The target is a MoaD/ThiS family protein from a Spirochaetota bacterium.

Target sequence: MFKKKEIEIKVKLYSGLHKDASIDRYNPDEGYILKIPKGSRVRYVVKQLGLPDIYSLAYFCNGQRIGIFTKLREGDELSCFRPSGGG

Starting nanobody, numbered sequentially along the chain: QVQLVESGGGLVQAGDSLRLSCAASGLNDNIRVMGWFRQAPGREREFVASINLRSDYTYGTDSVKGRFAISRDNAKNTMYLQMNSLKPEDTAVYYCAADSIESTGDEDIYWGQGTQVTVSS

In silico complex, binder last:
């Protein structure tokens, strides 16, 4: 029996974004753990969470700036920020 | 309906420059990011660079960083990819892409038909 491979990632929401997300509970110390299809990009995750203005947010993976089309890998930590002062 | 048409591909020698264009029609306020992907024979389509249509923020993958620059015409719905210092490994079909705030699936990305870039040594 073969099944589609999934990966597990952690999402950290900053700048008050957890209040806007479509999730029941959010632990800022642990982040939000997701299982997603292998090969998923940032756009898939952030759209699924219902975050506002996703194309204006800043995204980082493991401390490095990334884009909305960047593929995520097993164990990645995706951090989402609302840009300060820029609007 | 969103339509994306690439142009500017061709055969060039290693070290040359080439500028690709993506003419977009049917864009609406929900289209927020455009970008370039490429696909070499037998390989998966890979991300190259993107530009946010509101802020003009750009992001490019490490393999093209410092050599390729994405931009857009302020007066037109046209996106460009300036490719400098081309290498044979840059040989691929290059696709223009657009992402809508309303789409969620990876198959909901809008794609152009592609333009061939061939870099000979």
């Amino acid at each position: 029996m073969f099944k589609k491979k999934e990966i597990e990632i952690k999402v950290k929401l900053y700048s008050g974004l957890h209040k806007d997300a479509s999730i029941d509970r959010y632990n800022p110390d642990e982040g939000y753990i997701l299982k997603i299809p292998k090969g998923s990009r940032v756009r898939y995750v952030v759209k699924q969470l219902g975050l506002p203005d996703i194309y204006s947010l800043a995204y980082f993976c493991n401390g490095q700036r990334i884009g909305i089309f960047t593929k995520l890998r097993e164990g990645d930590e995706l951090s989402c920020f609302r840009p300060s002062g820029g609007g | 309906q969103v339509q994306l048409v690439e142009s500017g591909g061709g055969l060039v020698q290693a070290g040359d420059s080439l500028r690709l264009s993506c003419a977009a029609s049917g864009l609406n306020d929900n289209i927020r990011v455009m970008g370039w992907f490429r696909q070499a024979p037998g390989r998966e389509r890979e991300f190259v660079a993107s530009i946010n249509l509101r802020s003009d923020y750009t992001y490019g993958t490490d393999s093209v960083k410092g050599r390729f620059a994405i931009s857009r015409d302020n007066a037109k719905n046209t996106m460009y990819l300036q490719m400098n210092s081309l290498k044979p490994e840059d040989t691929a079909v290059y696709y223009c892409a657009a992402d809508s705030i309303e789409s969620t699936g990876d198959e909901d990305i809008y794609w152009g038909q592609g333009t061939q870039v061939t870099v000979s040594s």

All structures and binding effects here come from computation, not from measurement.

Q: The first trial takes the starting nanobody as its template. Does G to P at position 105, in CDR3, disrupt its association with the target?

A: No, predicted association is strongly promoted. Glycine offered only a backbone hydrogen bond to target R43, whereas proline rests against target Y44, K47 and Q48. Binder R45 and E107 gain backbone hydrogen bonds to target R41 and R43, although binder D99 and D106 each lose a salt bridge. The ring probably helps by covering this helical surface and stiffening the loop. This variant becomes the template.

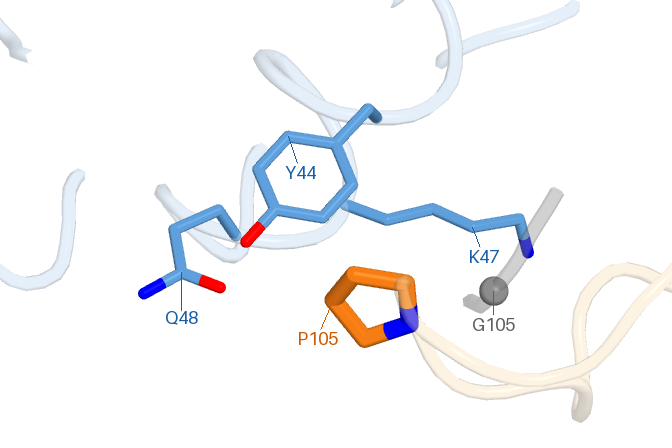
G to P at position 105 beside target Y44, K47 and Q48, with the old side chain gray, the new one orange and target residues blue. In every panel, a dashed line is a polar contact in that particular model; the discussion ignores those that don't recur across predictions.

Q: Does I to P at position 101, in CDR3, weaken the interaction?

A: Yes, the modelled interaction is much weaker. Isoleucine lay against target Y55. Proline keeps that contact and adds target I54, while binder D99 recovers its salt bridge to target K47. These contacts do not explain the loss, and the template stands.

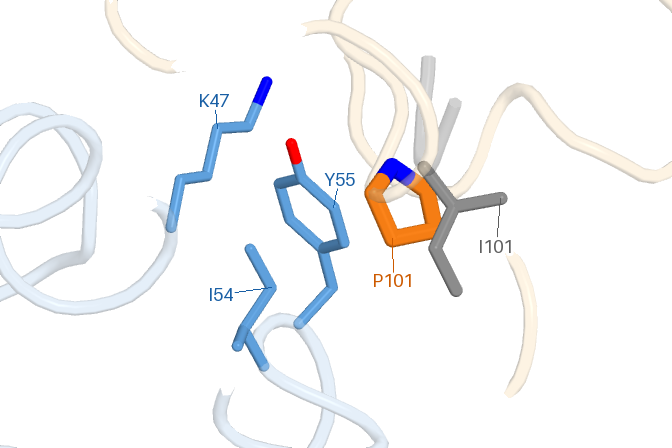
I to P at position 101, with target K47, I54 and Y55.

Q: With three CDR3 edits, D to W at position 99, P to S at 105 and I to V at 109, does the variant bind more tightly than the template?

A: No, it is predicted to bind far less tightly, and cannot be placed reliably on the target. In the template, D99 forms a salt bridge with target R43 and a hydrogen bond with target Y55, and I109 touches target R43 and F69. Tryptophan removes the charge and adds bulk, while serine and valine offer less nonpolar surface. Any of these could contribute. The edits are dropped.

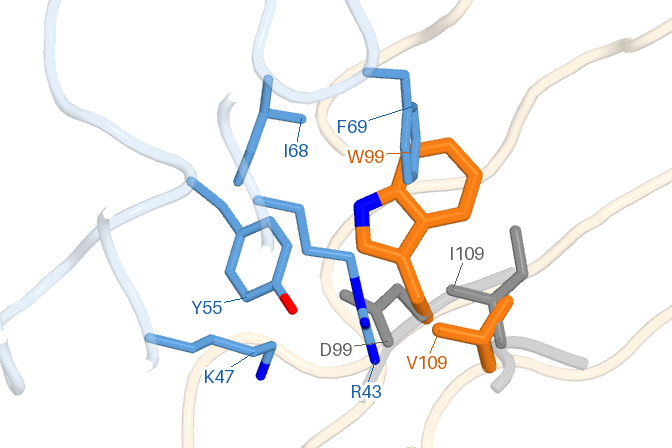
D to W at 99 and I to V at 109, laid onto the template's pose, with target R43, K47, Y55, I68 and F69.

Q: Could V to A at position 33 in CDR1, with I to P at 101 and P to M at 105, give a tighter hold?

A: No, the computed hold is much looser. Alanine still reaches target Y55 and F69, and P101 still meets target Y55. Methionine touches target Y44 and bonds to R43 through its backbone, but lacks proline's contacts with K47 and Q48. Since P101 was already costly alone, the other edits cannot be judged separately. None is kept.

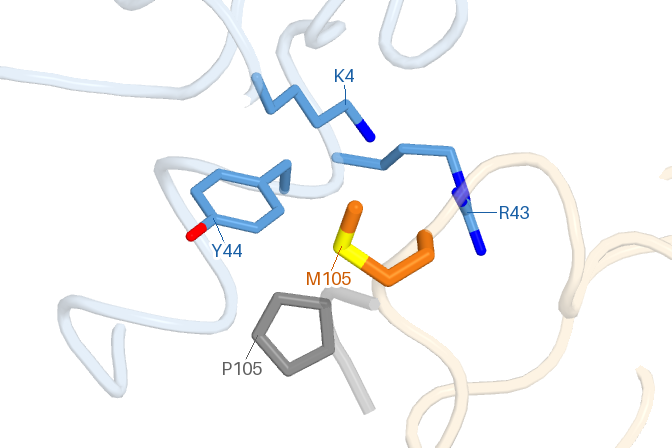
P to M at position 105, with the old binder laid onto the new pose, near target R43 and Y44.

Q: True or false: the variant with S to G at position 55 in CDR2, and T to I at 104 and I to L at 109 in CDR3, binds less tightly than the template.

A: True, it is expected to bind less tightly. Binder position 55 gives up only a glancing contact, and leucine keeps isoleucine's partners, target R43 and F69. I104 engages target R43, Y44 and K47 more than threonine did, but binder S103 loses its side-chain hydrogen bonds to target R43 and K47. The added bulk may shift the loop, though no edit is isolated. The template stays.

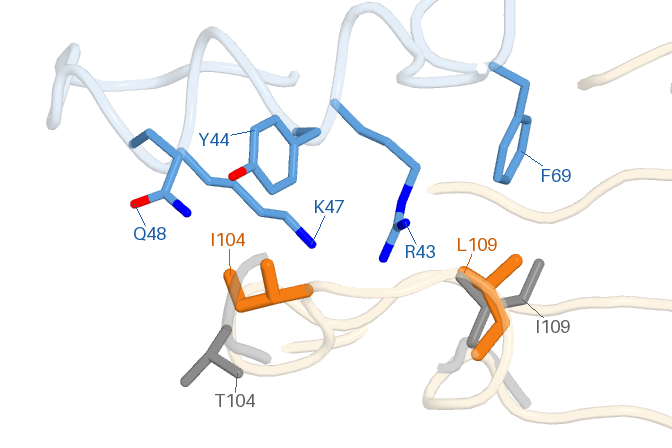
T to I at 104 and I to L at 109, with the old binder laid onto the new pose, near target R43, Y44, K47 and F69.

Q: Does I to P at position 101, together with S to K at 103 in CDR3, disrupt association?

A: No, predicted association is promoted. Proline takes over the contact with target Y55. Lysine gives up serine's side-chain hydrogen bonds but keeps the backbone bond to target K47, and binder D99 regains its salt bridge to that residue. Because P101 alone fared badly, K103 makes the difference in this background, for reasons the contacts leave unclear. Both edits enter the template.

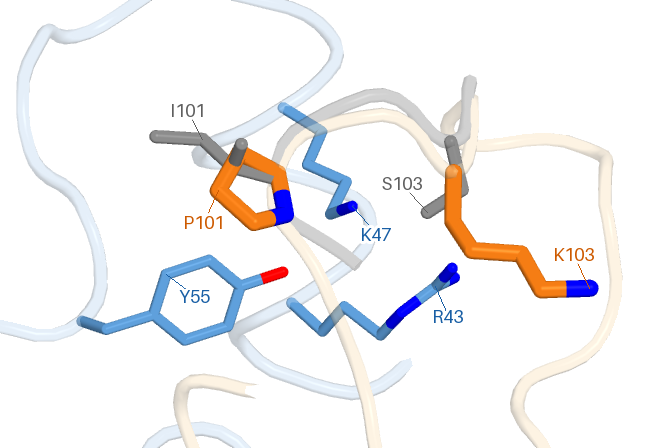
S to K at 103 and I to P at 101, with target R43, K47 and Y55.

Q: Do V to T at position 33 in CDR1, S to A at 100 and T to V at 104 in CDR3 weaken the interaction?

A: Yes, the predicted interaction weakens greatly, with no dependable bound structure. V33 sat against target Y55 and F69, aromatic rings that may suit threonine's hydroxyl poorly. S100 bonded to target K47 and Y55, and T104 to target R43, both through the backbone, so any harm there may come through loop shape. The cause is unresolved, and the edits are discarded.

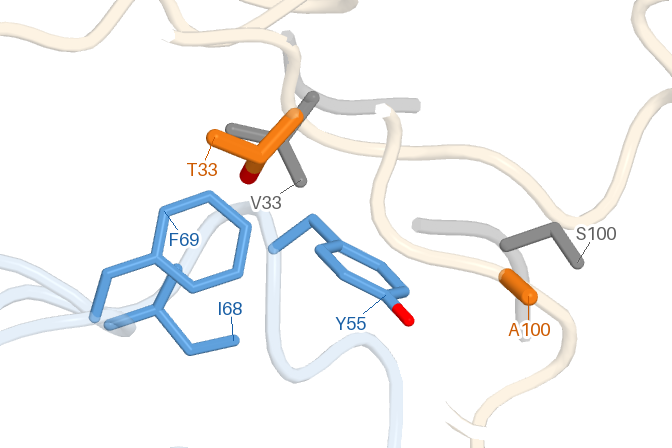
S to A at 100 and V to T at 33, laid onto the template's pose, with target Y55, I68 and F69.

Q: Does the variant with D to A at position 99 and P to Q at 105 bind more tightly than the template?

A: No, modelled binding is far less tight, and its placement is uncertain. Alanine cannot reproduce aspartate's salt bridges to target R43 and K47 or its hydrogen bond to target Y55. Glutamine replaces the rigid ring that lay on target Y44, K47 and Q48. Either loss might matter, and the template is unchanged.

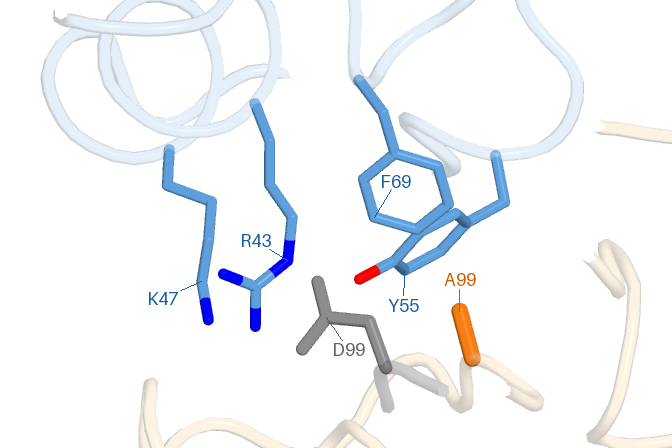
D to A at position 99, with target R43, K47, Y55 and F69.

Q: Could D to R at position 99, alone, give the binder a tighter hold?

A: No, the predicted hold is much looser, and no convincing complex emerges. A long, positive side chain replaces the short acid that paired with target R43 and K47. Lost salt bridges, repulsion and crowding are all plausible causes. D99 stays.

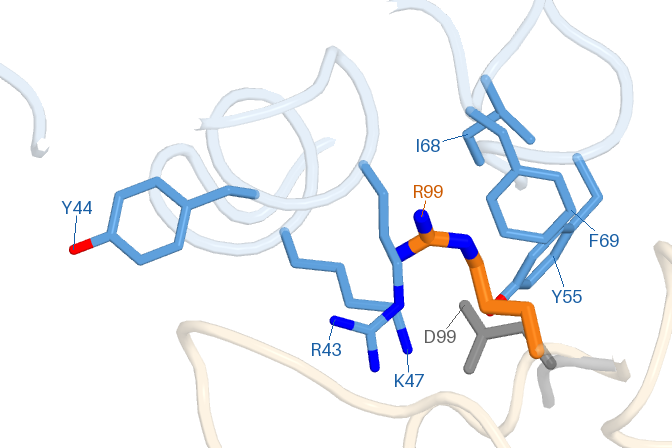
D to R at position 99, laid onto the template's pose, with target R43, K47, Y55 and F69.

Q: True or false: the variant with P to L at position 101 and D to E at 108, both in CDR3, binds less tightly than the template.

A: True, computed binding is less tight. Leucine meets target Y55 as proline did, and glutamate loses aspartate's faint contact with target R43. Such small contact changes explain little, though the loop carrying K103 may prefer proline's constraint. Neither edit is retained.

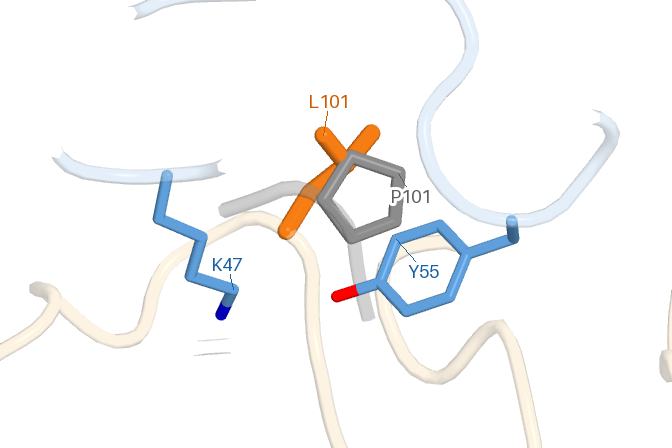
P to L at position 101, with target K47 and Y55.

Q: Do Y to R at position 57 in CDR2, T to G at 104 and I to P at 109 disrupt association?

A: No, association is predicted to improve. Arginine lies against target R65 as tyrosine did, despite the like charges, and binder Y59 now touches that residue too. Glycine only brushes target R43 and K47, losing threonine's backbone bond to R43. Proline keeps the contact with target F69 but leaves R43. A better CDR3 shape could account for the gain, but no single edit can be credited. All three join the template.

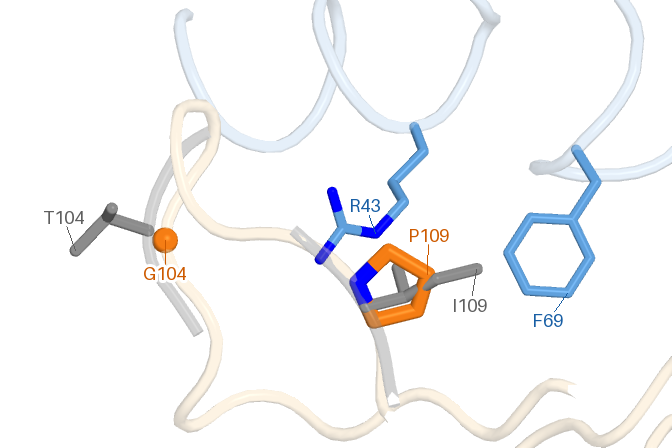
I to P at 109 and T to G at 104, with target R43 and F69.

Q: Do N to T at position 28 and N to S at 30 in CDR1, with L to V at 53 in CDR2, weaken the interaction?

A: No, the modelled interaction is essentially unaffected. None of these positions touches the target consistently, before or after. Binder R32 loses its bonds to target D53 and S56, while binder A97 and D99 gain contacts with target F69 and I68 respectively, perhaps compensating. The template is kept.

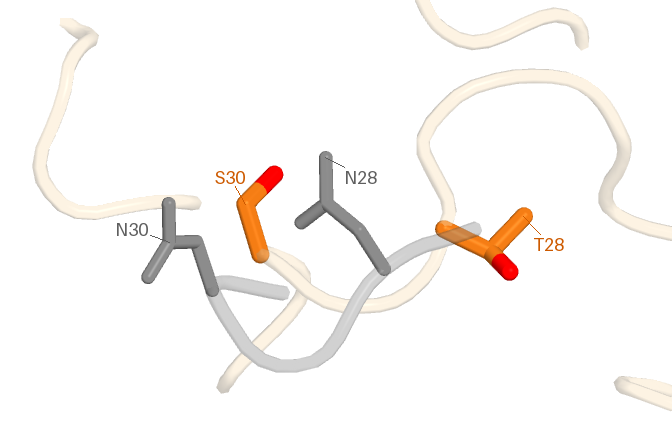
N to T at 28 and N to S at 30, with no target residue near enough to draw.

Q: Does the variant with R to Y at position 32 in CDR1 and P to K at 109 bind more tightly than the template?

A: No, it is expected to bind far less tightly, with no trustworthy docked position. R32 made a salt bridge to target D53, hydrogen-bonded to S56 and leaned on Y55, and tyrosine cannot supply that charge. Lysine puts a flexible, positive chain where proline met target F69. Either change could be responsible, and both are dropped.

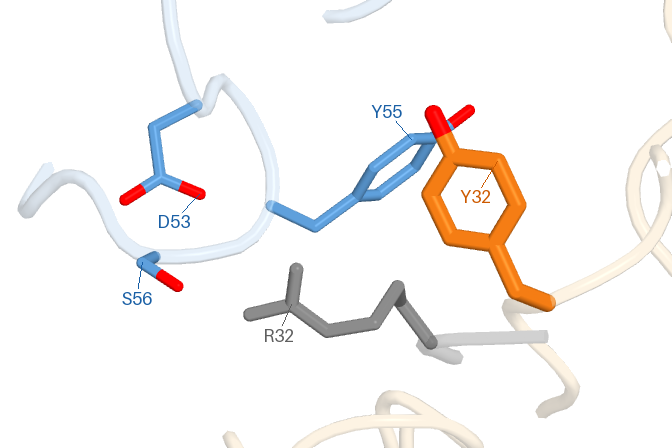
R to Y at position 32, with target D53, Y55 and S56.

Q: Could V to A at position 33, with D to Y at 99, give a tighter hold?

A: No, the computed hold is much looser, and the binding arrangement is uncertain. Alanine shortens a side chain nestled against target Y55, I68 and F69. Tyrosine removes the charge that served target R43 and K47. The template remains.

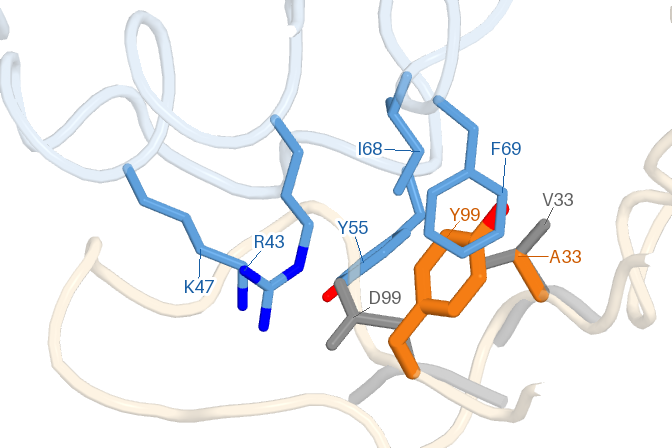
D to Y at 99 and V to A at 33, laid onto the template's pose, with target R43, K47, Y55, I68 and F69.

Q: True or false: the variant with only D to Y at position 99 binds less tightly than the template.

A: True, predicted binding is far less tight, again without a reliable complex. This edit is therefore enough for a large loss even with V33 intact. Small, aromatic and positive replacements have all accompanied losses here, suggesting a need for aspartate's charge and compact fit beside target R43, K47 and Y55. D99 is retained.

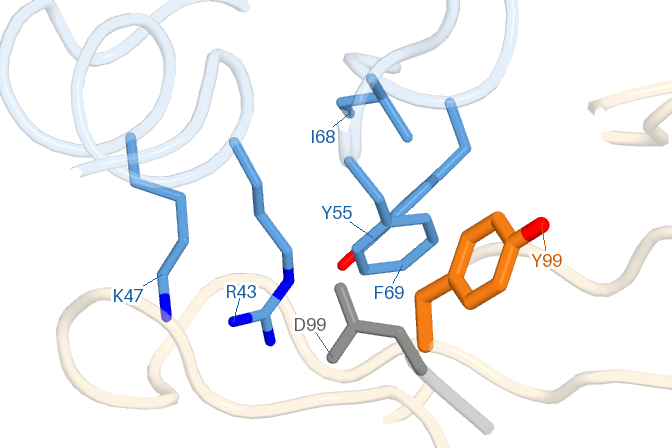
D to Y at position 99, with target R43, K47, Y55, I68 and F69.

Q: Do E to K at position 107 and D to R at 108, both in CDR3, disrupt association?

A: Yes, modelled association is severely disrupted, and the binder finds no well-defined position. E107 bonded to target R43 through its backbone, and D108 only grazed it. Reversing both charges near this positive patch probably brings repulsion, even though neither acid formed a salt bridge with the target. The edits are not kept.

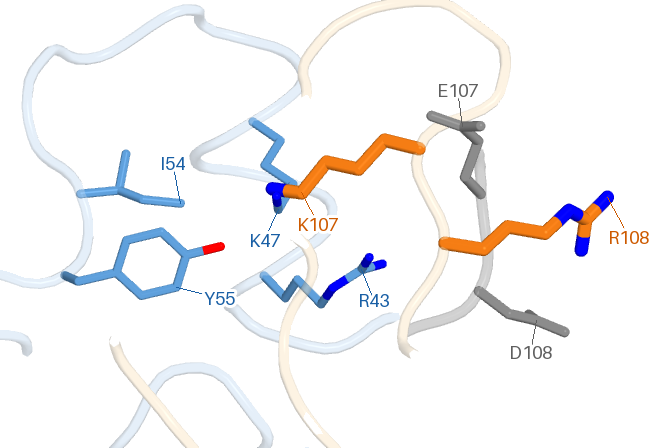
E to K at 107 and D to R at 108, laid onto the template's pose, with target R43, K47, I54 and Y55.

The best design overall carries Y to R at position 57, I to P at 101, S to K at 103, T to G at 104, G to P at 105 and I to P at 109. It is predicted to bind far better than the starting nanobody, with a confidently modelled interface.

Final sequence: QVQLVESGGGLVQAGDSLRLSCAASGLNDNIRVMGWFRQAPGREREFVASINLRSDRTYGTDSVKGRFAISRDNAKNTMYLQMNSLKPEDTAVYYCAADSPEKGPDEDPYWGQGTQVTVSS

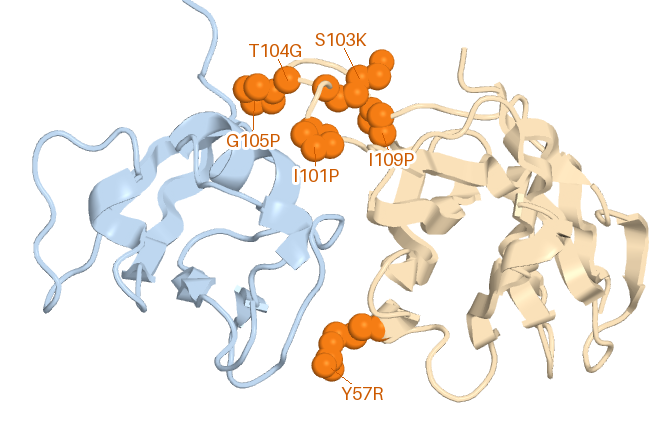
The whole final complex, with the target pale blue, the binder pale orange and side chains that differ from the start as orange spheres.

Against this target, the predictions favor aspartate at binder position 99, paired with target R43 and K47 and hydrogen-bonded to Y55, and proline at 105, resting on target Y44, K47 and Q48. These have the clearest support from single edits. Proline at 101 is favored with lysine at 103, but not with serine. R57, G104 and P109 are supported only as a group.

The favored model also covers target F69 with binder V33, F37, F47, S50 and P109, mostly nonpolar side chains. It keeps binder R32 beside target D53, and uses the backbone of binder S100, K103 and E107 to bond to target Y55, K47 and R43. The predictions argue against replacing D99 and against making 107 and 108 both positive. More tentatively, they discourage trimming V33 or making it polar, and exchanging the CDR3 prolines for flexible residues.